# Substitutions at a nanobody's interface with a sulfotransferase domain

Our target was a sulfotransferase domain-containing protein from Phycisphaerae, possibly just one domain of it: MTTRAPIVIVSGLPRSGTSMAMQMLHAGGMSVMTDAIRTADADNPHGYLEFERVKQLKTDKSWLDDAAGKAVKIIHLLLMELPPDREYRVIFLRRNLSEVVRSQAVMLERSGRKGAAIPPERLIALFEGQLKTIESWLAARPNFQVLQLDHADFIANAARQANSINAFLGGTLDESAMVKAVDPSLHRNKS

Our starting binder was this nanobody: QVQLVESGGGLVQPGGRLRLSCAASGFTFGILEMQWYRQSPGTERELVAAIAWLNGKTDYGDSVKGRFTISRDNAKTTVYLEMNSLKPEDTATYYCSAIEGVLQYWGRGTQVTVSS

This is the structural model for those sequences.
């Protein structure tokens, strides 16, 4: 009898490249959990590939069986809500934290959010603490397998990253299609 | 817009207890940390307690350590401050605060007065 296929998770801090990684998986032939709630905008010209029920993961785990063998975007904050009775393959995106801070600031400014700016060094320390907590949590749990990728490496060498992702996921994806999905506008014309 | 709404303040005798609540809403990325601060007239606002949203790790100001407990209910997006063994020097306006992304947000505050 077949075992339940693992759930593929694309994760990271907001603004660390998770949308790009989701687009690569989709282009490569991976089934994704998504709905049509979020559309393309200036921050993600190709759209987000979001699944709204993820936001309620703490209280609504009923969709997880439908996610077997599919990819779903789950931000770092929600990874610890995942139940232990499933297998997960996590593609975890890291990005230079100063870049994350700047990217989040731009996005929040565009949204018209009102709040007091905090020192970047305090925010970086909070992100580092969260990332360390998640890393330790995942390492302690055998039902999680983790591939950590750097956002800059996607830009610099998309083919190598597509190959690493495909090998991690069992070798069935179209790597050429994955590479083509990398948005040139996010790479500032790095041909 | 992010909203932080405090409640539970009031007048209490020395040695008494109070429980403050702060209901939070309107976040885009999710909360990194929530805090309670307090301020008495003529003083700077001081950190009372903080809780990291992801793992629940807490931190306390020295003057309240052992007497106050911060906690959270992630499902309700609410943070609490249990205040025990209250002293006259705990009299202040207590403010809820949250960090999301690059911004820190503040509630309007709730008054706590410890007096005979």
């Amino acid at each position: 009898m077949t075992t339940r296929a693992p759930i593929v998770i694309v994760s990271g801090l907001p603004r660390s490249g998770t949308s790009m990684a989701m687009q690569m998986l989709h282009a490569g032939g991976m089934s994704v959990m998504t709905d049509a709630i979020r559309t393309a905008d200036a921050d993600n010209p190709h759209g987000y590939l979001e699944f709204e029920r993820v936001k309620q993961l703490k209280t609504d785990k009923s969709w997880l069986d439908d996610a077997a063998g599919k990819a779903v975007k789950i931000i770092h904050l929600l990874l610890m809500e995942l139940p232990p009775d499933r297998e997960y393959r996590v593609i975890f995106l890291r990005r230079n934290l100063s870049e994350v801070v700047r990217s989040q600031a731009v996005m929040l400014e565009r949204s018209g959010r009102k709040g007091a700016a905090i020192p970047p060094e305090r925010l970086i320390a909070l992100f580092e603490g969260q990332l360390k907590t998640i890393e330790s949590w995942l390492a302690a749990r055998p039902n999680f397998q983790v591939l950590q990728l750097d956002h800059a490496d996607f830009i610099a060498n998309a083919a190598r990253q597509a190959n690493s992702i495909n090998a991690f996921l069992g070798g069935t994806l179209d790597e050429s299609a994955m590479v083509k999905a990398v948005d040139p506008s996010l790479h500032r014309n790095k041909s | 817009q992010v909203q932080l709404v405090e409640s539970g303040g009031g007048l209490v005798q020395p040695g008494g207890r109070l429980r403050l609540s702060c209901a939070a809403s309107g976040f885009t990325f999710g909360i990194l940390e929530m805090q309670w601060y307090r301020q008495s007239p003529g003083t700077e606002r001081e950190l009372v307690a903080a809780i990291a949203w992801l793992n629940g790790k807490t931190d306390y100001g020295d003057s309240v350590k052992g007497r106050f407990t911060i906690s959270r209910d992630n499902a309700k997006t609410t943070v609490y401050l249990e205040m025990n063994s209250l002293k006259p020097e705990d009299t202040a306006t207590y403010y809820c605060s949250a960090i999301e992304g690059v911004l820190q947000y503040w509630g309007r505050g709730t008054q706590v007065t410890v007096s005979s």

The site combined target helices, bearing Leu77, Met80, Leu108 and the stretch from Arg122 to Ile134, with loops around Pro14 and from Arg113 to Ile118. Numbering runs sequentially along each chain, without an antibody scheme.

Every structure and binding effect here came from computation, not measurement. We will compare each variant with the incumbent, the best design up to that point.

## Gly30Met/Val102Ile

The binder's Gly30, in CDR1, grazed target Leu77. Val102, in CDR3, packed against target Val101, Ala105 and Leu123, and hydrogen-bonded to Ile118 through the backbone.

Predicted binding hardly changed, so the incumbent stayed. Met30 settled against Leu77, while Ile102 moved to target Gln104 and Leu108. The pose shifted and CDR1 lost its hydrogen bonds to target Arg113, perhaps offsetting the gains.

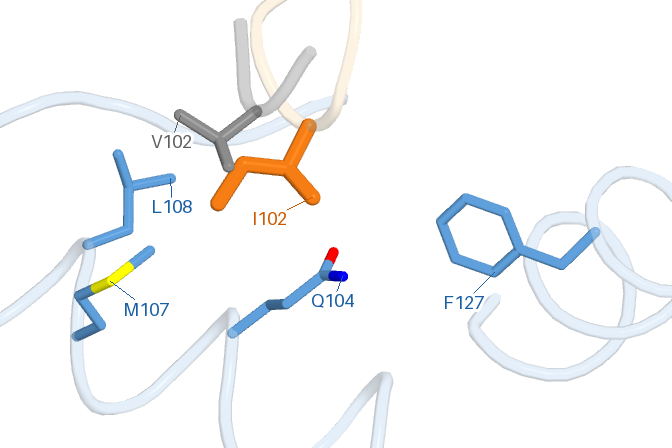
Val102Ile near target Gln104, Leu108 and Phe127, with the old side chain gray, the new one orange and target residues blue. In every panel, a dashed line is a polar contact in that particular model; the description keeps to bonds found in a majority of the models.

## Leu54Ser/Tyr105Gln

In CDR2, Leu54 lay on a largely hydrophobic target patch: Leu77, Met80, Gln130, Thr133 and Ile134. The binder's Tyr105 rested on target Lys114 and Gly115.

The variant was predicted to bind about as well. Ser54 retained only Gln130 and Thr133, and Gln105 brushed target Arg113. A shifted pose brought binder Asp59 into a salt bridge with target Arg122, which may have compensated.

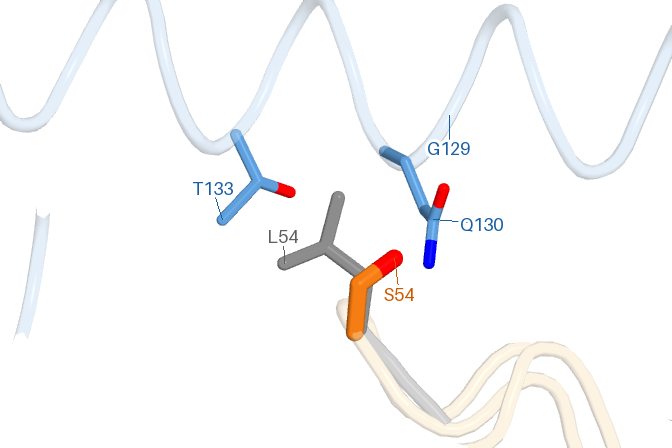
Leu54Ser beside target Gly129, Gln130 and Thr133.

## Phe27Asn/Gly101Ile

Both binder residues made only glancing contacts, Phe27 with target Arg113 and Gly101 with target Gln104, Leu108, Ile118 and Leu123.

The pair was expected neither to help nor to hurt. Ile101 reached target Pro14, but binder Phe29 left that proline for target Lys55, Ile75 and Leu78 as the pose moved. Contacts seem to have been traded.

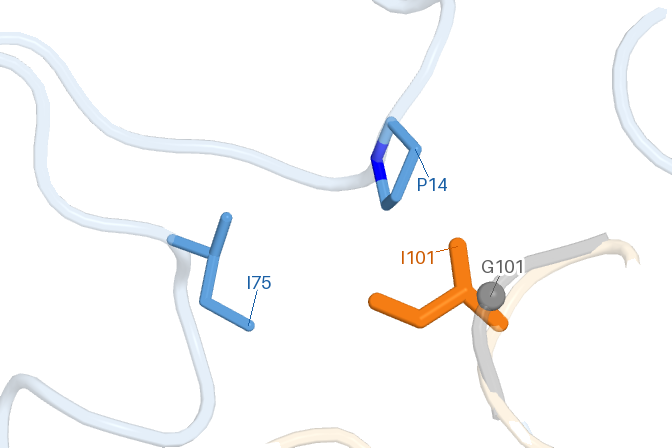
Gly101Ile near target Pro14 and Ile75.

## Leu54Lys/Leu103Met

Here the binder's Leu54, on its hydrophobic patch, changed along with Leu103, which packed against target Leu108, Arg113 and Gly115.

This variant was predicted to bind worse, and no reliable pose emerged. Burying lysine's charge beside Leu77 and Met80 could be costly, though the substitutions were not separated.

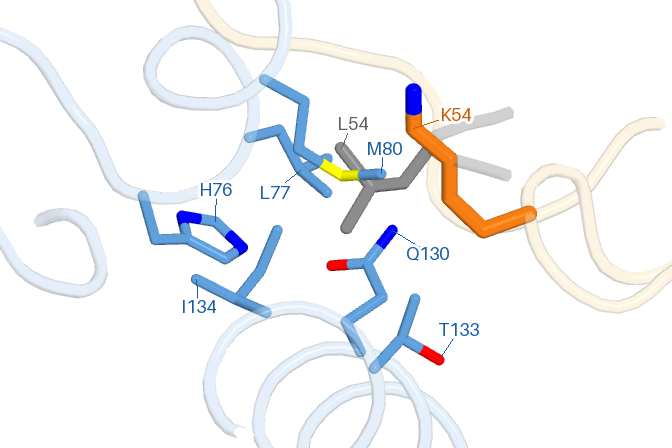
Leu54Lys with target Leu77, Met80, Thr133 and Ile134.

## Ile99Lys/Glu100Arg

In CDR3, Ile99 leaned on target Ile118 and Leu126, while Glu100 skimmed target Leu108 and Arg113.

Together the substitutions were predicted to destabilize the complex severely, and the binder could not be placed with confidence. Plausibly, added positive charge suited neither the hydrophobic surface nor the nearby target arginines.

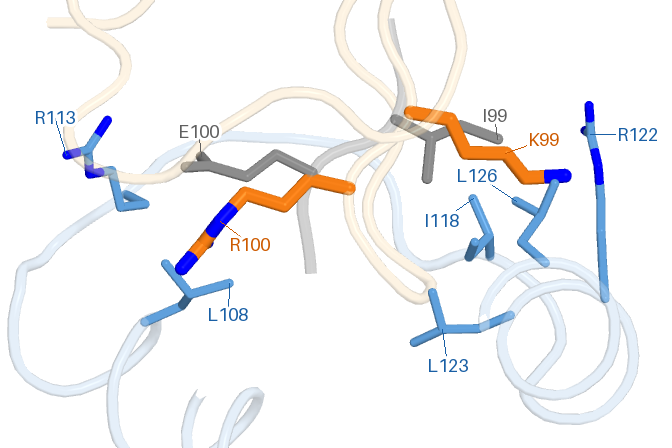
Ile99Lys/Glu100Arg laid onto the incumbent's pose, near target Arg113, Ile118, Arg122 and Leu126.

## Glu33Trp/Gln35Tyr/Leu54His

The binder's Glu33 formed a salt bridge with target Arg122 and packed against Leu126. Gln35 just reached that arginine, and Leu54 covered the Met80 patch.

Binding was predicted to weaken greatly, with no dependable pose to inspect. Tryptophan cannot form the salt bridge, a likely cost, but any of these rings might have crowded the interface.

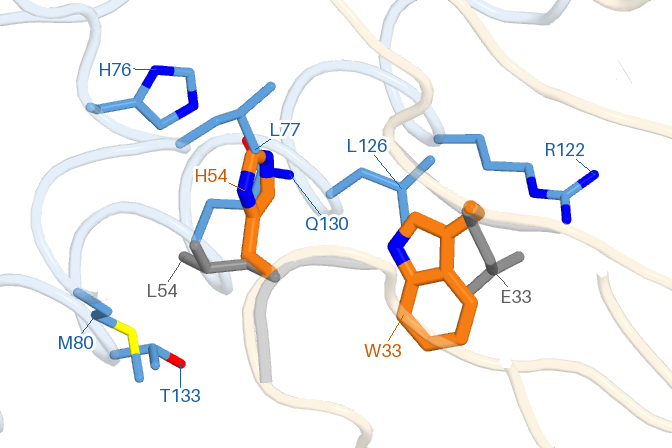
Leu54His and Glu33Trp laid onto the incumbent's pose, near target Met80, Arg122 and Leu126.

## Glu33Trp/Leu54Asp

This pair again replaced the binder's partner for target Arg122, along with the leucine facing target Leu77 and Met80.

The variant was predicted to bind far worse, and its pose was unresolved. The recurrence cast suspicion on Trp33, although aspartate against a hydrophobic surface offered another explanation.

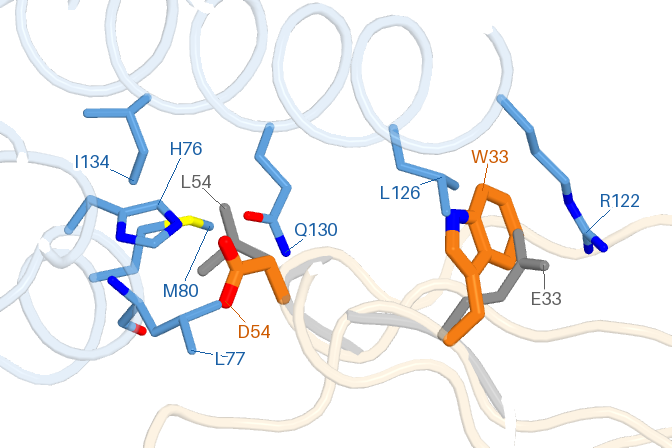
Leu54Asp/Glu33Trp laid onto the incumbent's pose, near target Leu77, Met80 and Arg122.

## Phe29Arg/Leu54Val

The binder's Phe29 nestled among target Pro14, Arg15, Gln104, Met107 and Leu108, while Leu54 spanned the patch from Leu77 to Ile134.

Predicted binding stayed roughly level. Arg29 made only faint contacts, and Val54 held on to Met80 and Thr133. In the shifted pose, new CDR3 contacts with target Gln104 and Ala116 may have covered the losses.

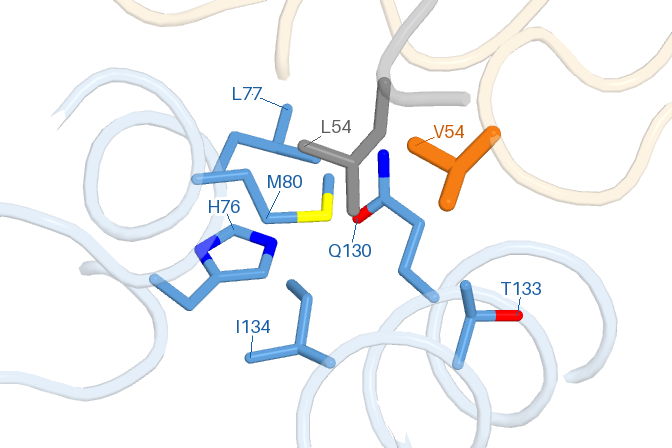
Leu54Val facing target Leu77, Met80 and Thr133.

## Leu32Met/Gln104Glu

The binder's Leu32 packed against target Phe127 and Gln130. Its own Gln104 touched target Ile118 and shared a backbone hydrogen bond with Ala116.

Little effect on binding was predicted. Met32 kept leucine's partners and added Leu126, while Glu104 kept Ile118 but lost the hydrogen bond. A flexible hydrophobic side chain apparently fitted position 32.

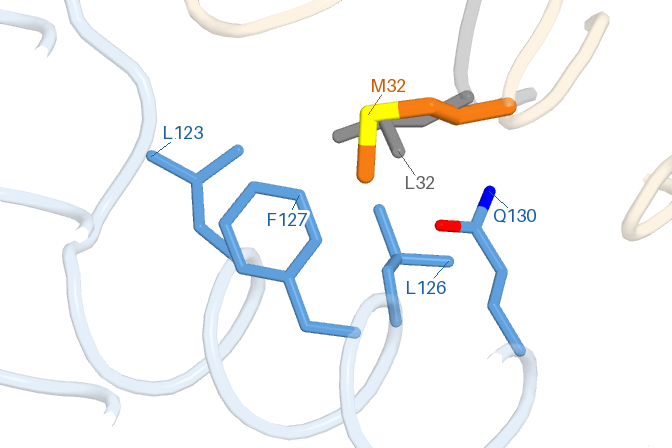
Leu32Met among target Leu126, Phe127 and Gln130.

## Leu32Ser/Leu54Trp

These binder leucines flanked target Gln130, with Leu32 also touching Phe127 and Leu54 the Met80 patch.

Replacing them was expected to hurt. Ser32 made little contact, Trp54 missed Ile134, and binder Asn55 lost its hydrogen bond to target Thr133. One side chain was perhaps too small and the other too bulky.

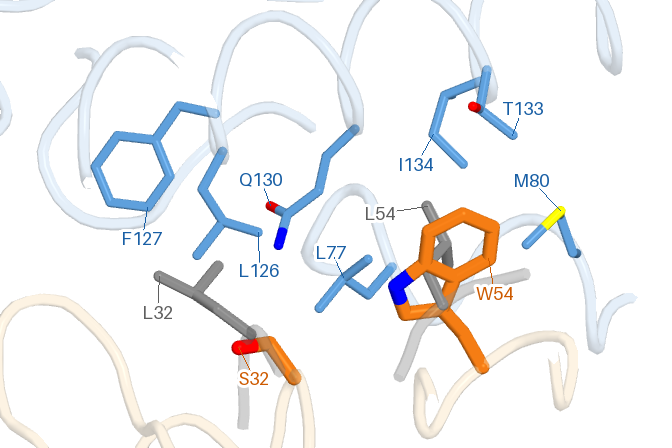
Leu32Ser/Leu54Trp around target Met80, Phe127, Gln130 and Ile134.

## Thr28Tyr/Leu103Asn

Both binder residues met target Arg113, Thr28 through a hydrogen bond and Leu103 through packing that extended to Leu108 and Gly115.

The variant was predicted to bind better and became the incumbent. Yet Tyr28 found no lasting partner, and Asn103 only skimmed Leu108 and the Arg113 loop. The contacts did not explain the gain.

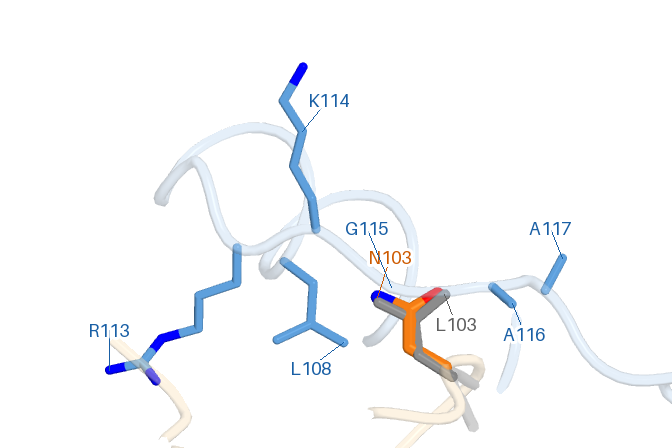
Leu103Asn beside target Leu108, Arg113, Gly115 and Ala116.

## Leu32Ile/Leu54Phe

In the new incumbent, Leu32 lay against target Leu126, Phe127 and Gln130, and Leu54 still occupied its patch.

These substitutions were predicted to weaken binding sharply. Ile32 kept the same partners, but Phe54, like tryptophan, missed Ile134, and binder Val102 lost target Val101. Shape may have mattered beyond hydrophobicity, although such modest contact changes left the size of the drop unexplained.

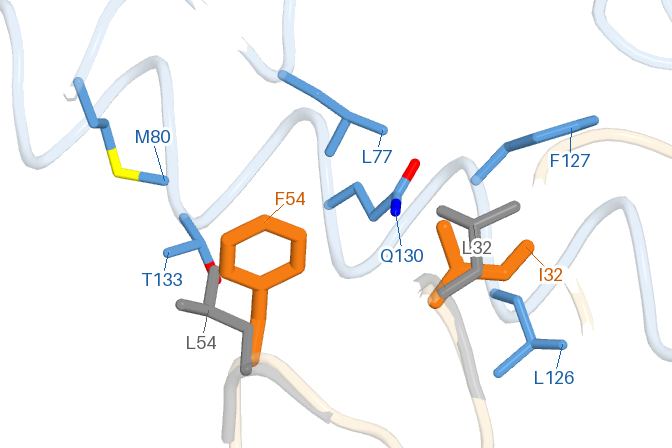
Leu32Ile/Leu54Phe near target Leu77, Met80, Phe127 and Gln130.

## Tyr28Arg/Leu32Met

The binder's Tyr28 had no stable contact, whereas Leu32 packed against target Leu126, Phe127 and Gln130.

The complex was predicted to be about equally stable. Met32 preserved those contacts, again suggesting tolerance. Arg28 brought positive charge close to target Lys55 without an evident net penalty.

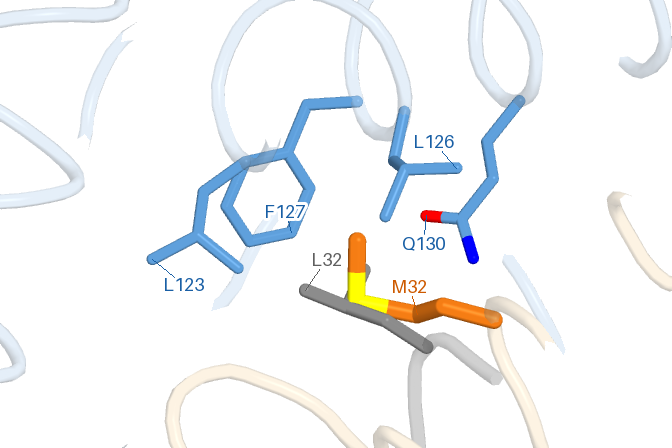
Leu32Met against target Leu123, Leu126, Phe127 and Gln130.

## Phe29Leu/Gly101Gln/Asn103Val

By now the binder's Phe29 packed only against target Pro14. Gly101 grazed target Gln104 and Leu123, and Asn103 lay loosely by Leu108 and the Arg113 loop.

The trio was predicted to stabilize the complex and was carried forward. Leu29 met target Ile75, and Val103 packed against Leu108. Gln101 reached Pro14 and Phe127 while hydrogen-bonding to target Gln104. It probably filled space that glycine left empty, though the credit belonged to the set.

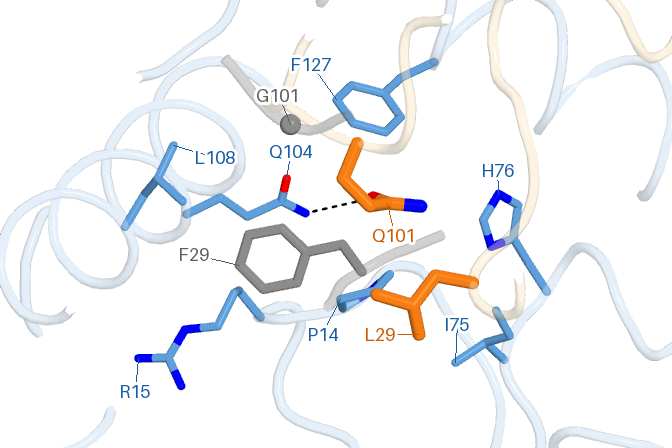
Gly101Gln and Phe29Leu near target Pro14, Ile75, Gln104 and Phe127.

## Tyr28Thr/Ile99Leu

The binder's Tyr28 now rested on target Lys55, and Ile99 on target Ile118.

This pair was expected to help, and it gave us the next incumbent. The restored Thr28 only brushed Lys55, while Leu99 kept Ile118. Leucine's different branching may have fitted better, but the contacts revealed no clear cause.

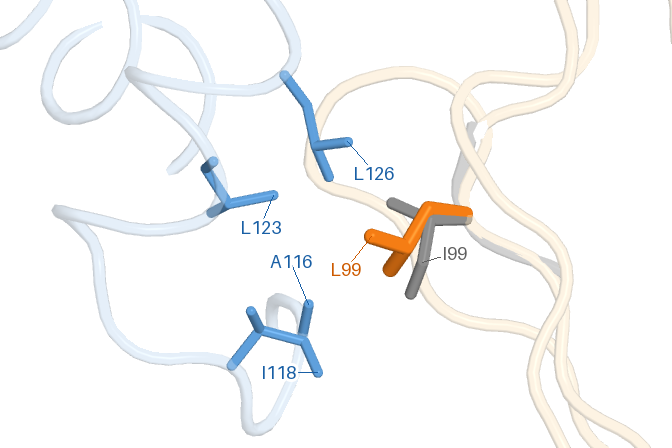
Ile99Leu near target Ile118, Leu123 and Leu126.

## Leu99Val/Gln101Gly

The binder's Leu99 touched target Ile118. Gln101 packed among target Pro14, Gln104 and Phe127, hydrogen-bonding to that glutamine.

The variant was predicted to bind worse and was set aside. Val99 still reached Ile118, but Gly101 gave up the packing and hydrogen bond, and binder Val102 lost its backbone bond to target Gln104. That pointed toward Gln101's importance without isolating it.

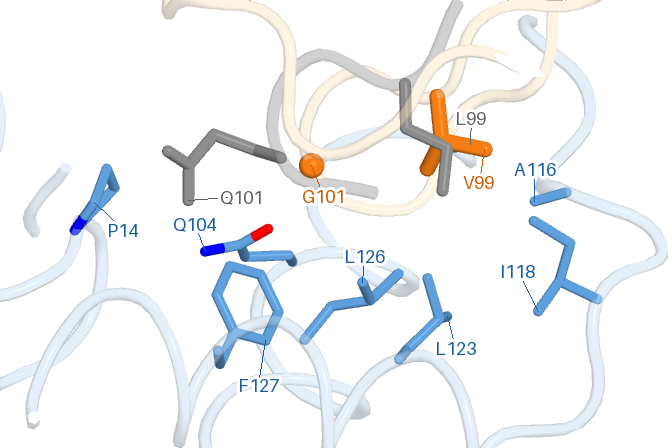
Leu99Val/Gln101Gly near target Pro14, Gln104, Ile118 and Phe127.

## Thr28Glu/Val103Met

The binder's Thr28 lightly touched target Lys55, and Val103 packed against target Leu108.

The substitutions were predicted to strengthen binding, and both were kept. Glu28 made no salt bridge, though a loose attraction to Lys55 was conceivable. Met103 stayed on Leu108, perhaps conforming to it better. Unchanged partners left the cause uncertain.

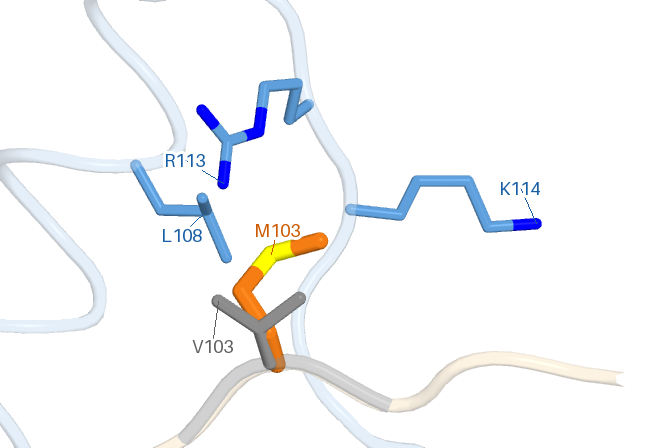
Val103Met beside target Leu108, Arg113 and Lys114.

## The design and the target's preferences

That incumbent was the best overall: QVQLVESGGGLVQPGGRLRLSCAASGFELGILEMQWYRQSPGTERELVAAIAWLNGKTDYGDSVKGRFTISRDNAKTTVYLEMNSLKPEDTATYYCSALEQVMQYWGRGTQVTVSS

It differed from the start by Thr28Glu/Phe29Leu/Ile99Leu/Gly101Gln/Leu103Met and was predicted to bind far better, with a confidently modelled interface.

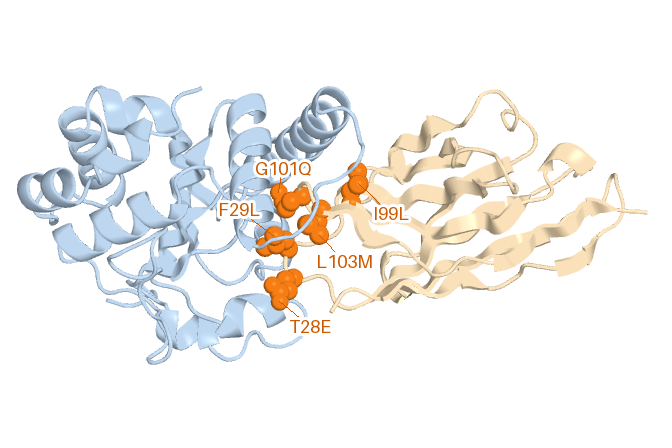
The final complex, with the target pale blue, the binder pale orange and side chains that differ from the start as orange spheres.

So what did this target want? Substitutions always came in groups, so each preference is an inference. The predictions favored aliphatic binder side chains on hydrophobic target surfaces: Leu29 on Ile75, leucine or methionine at 32 on Leu126 and Phe127, Leu54 on Met80 and Ile134, Leu99 on Ile118, Val102 on Val101 and Leu123, and Met103 on Leu108.

They also favored well-placed polar groups. The binder's Gln101 combined packing with a hydrogen bond to target Gln104, while Glu33 and Asp59 formed salt bridges with target Arg122. CDR3 also hydrogen-bonded to the target backbone at Ala116 and Ala117. Binder position 28 accepted varied chemistry.

The predictions argued against charged or aromatic residues at binder position 54, where smaller neutral ones were tolerated. They also disfavored variants that replaced Glu33 with tryptophan, made positions 99 and 100 both positive, or returned position 101 to glycine.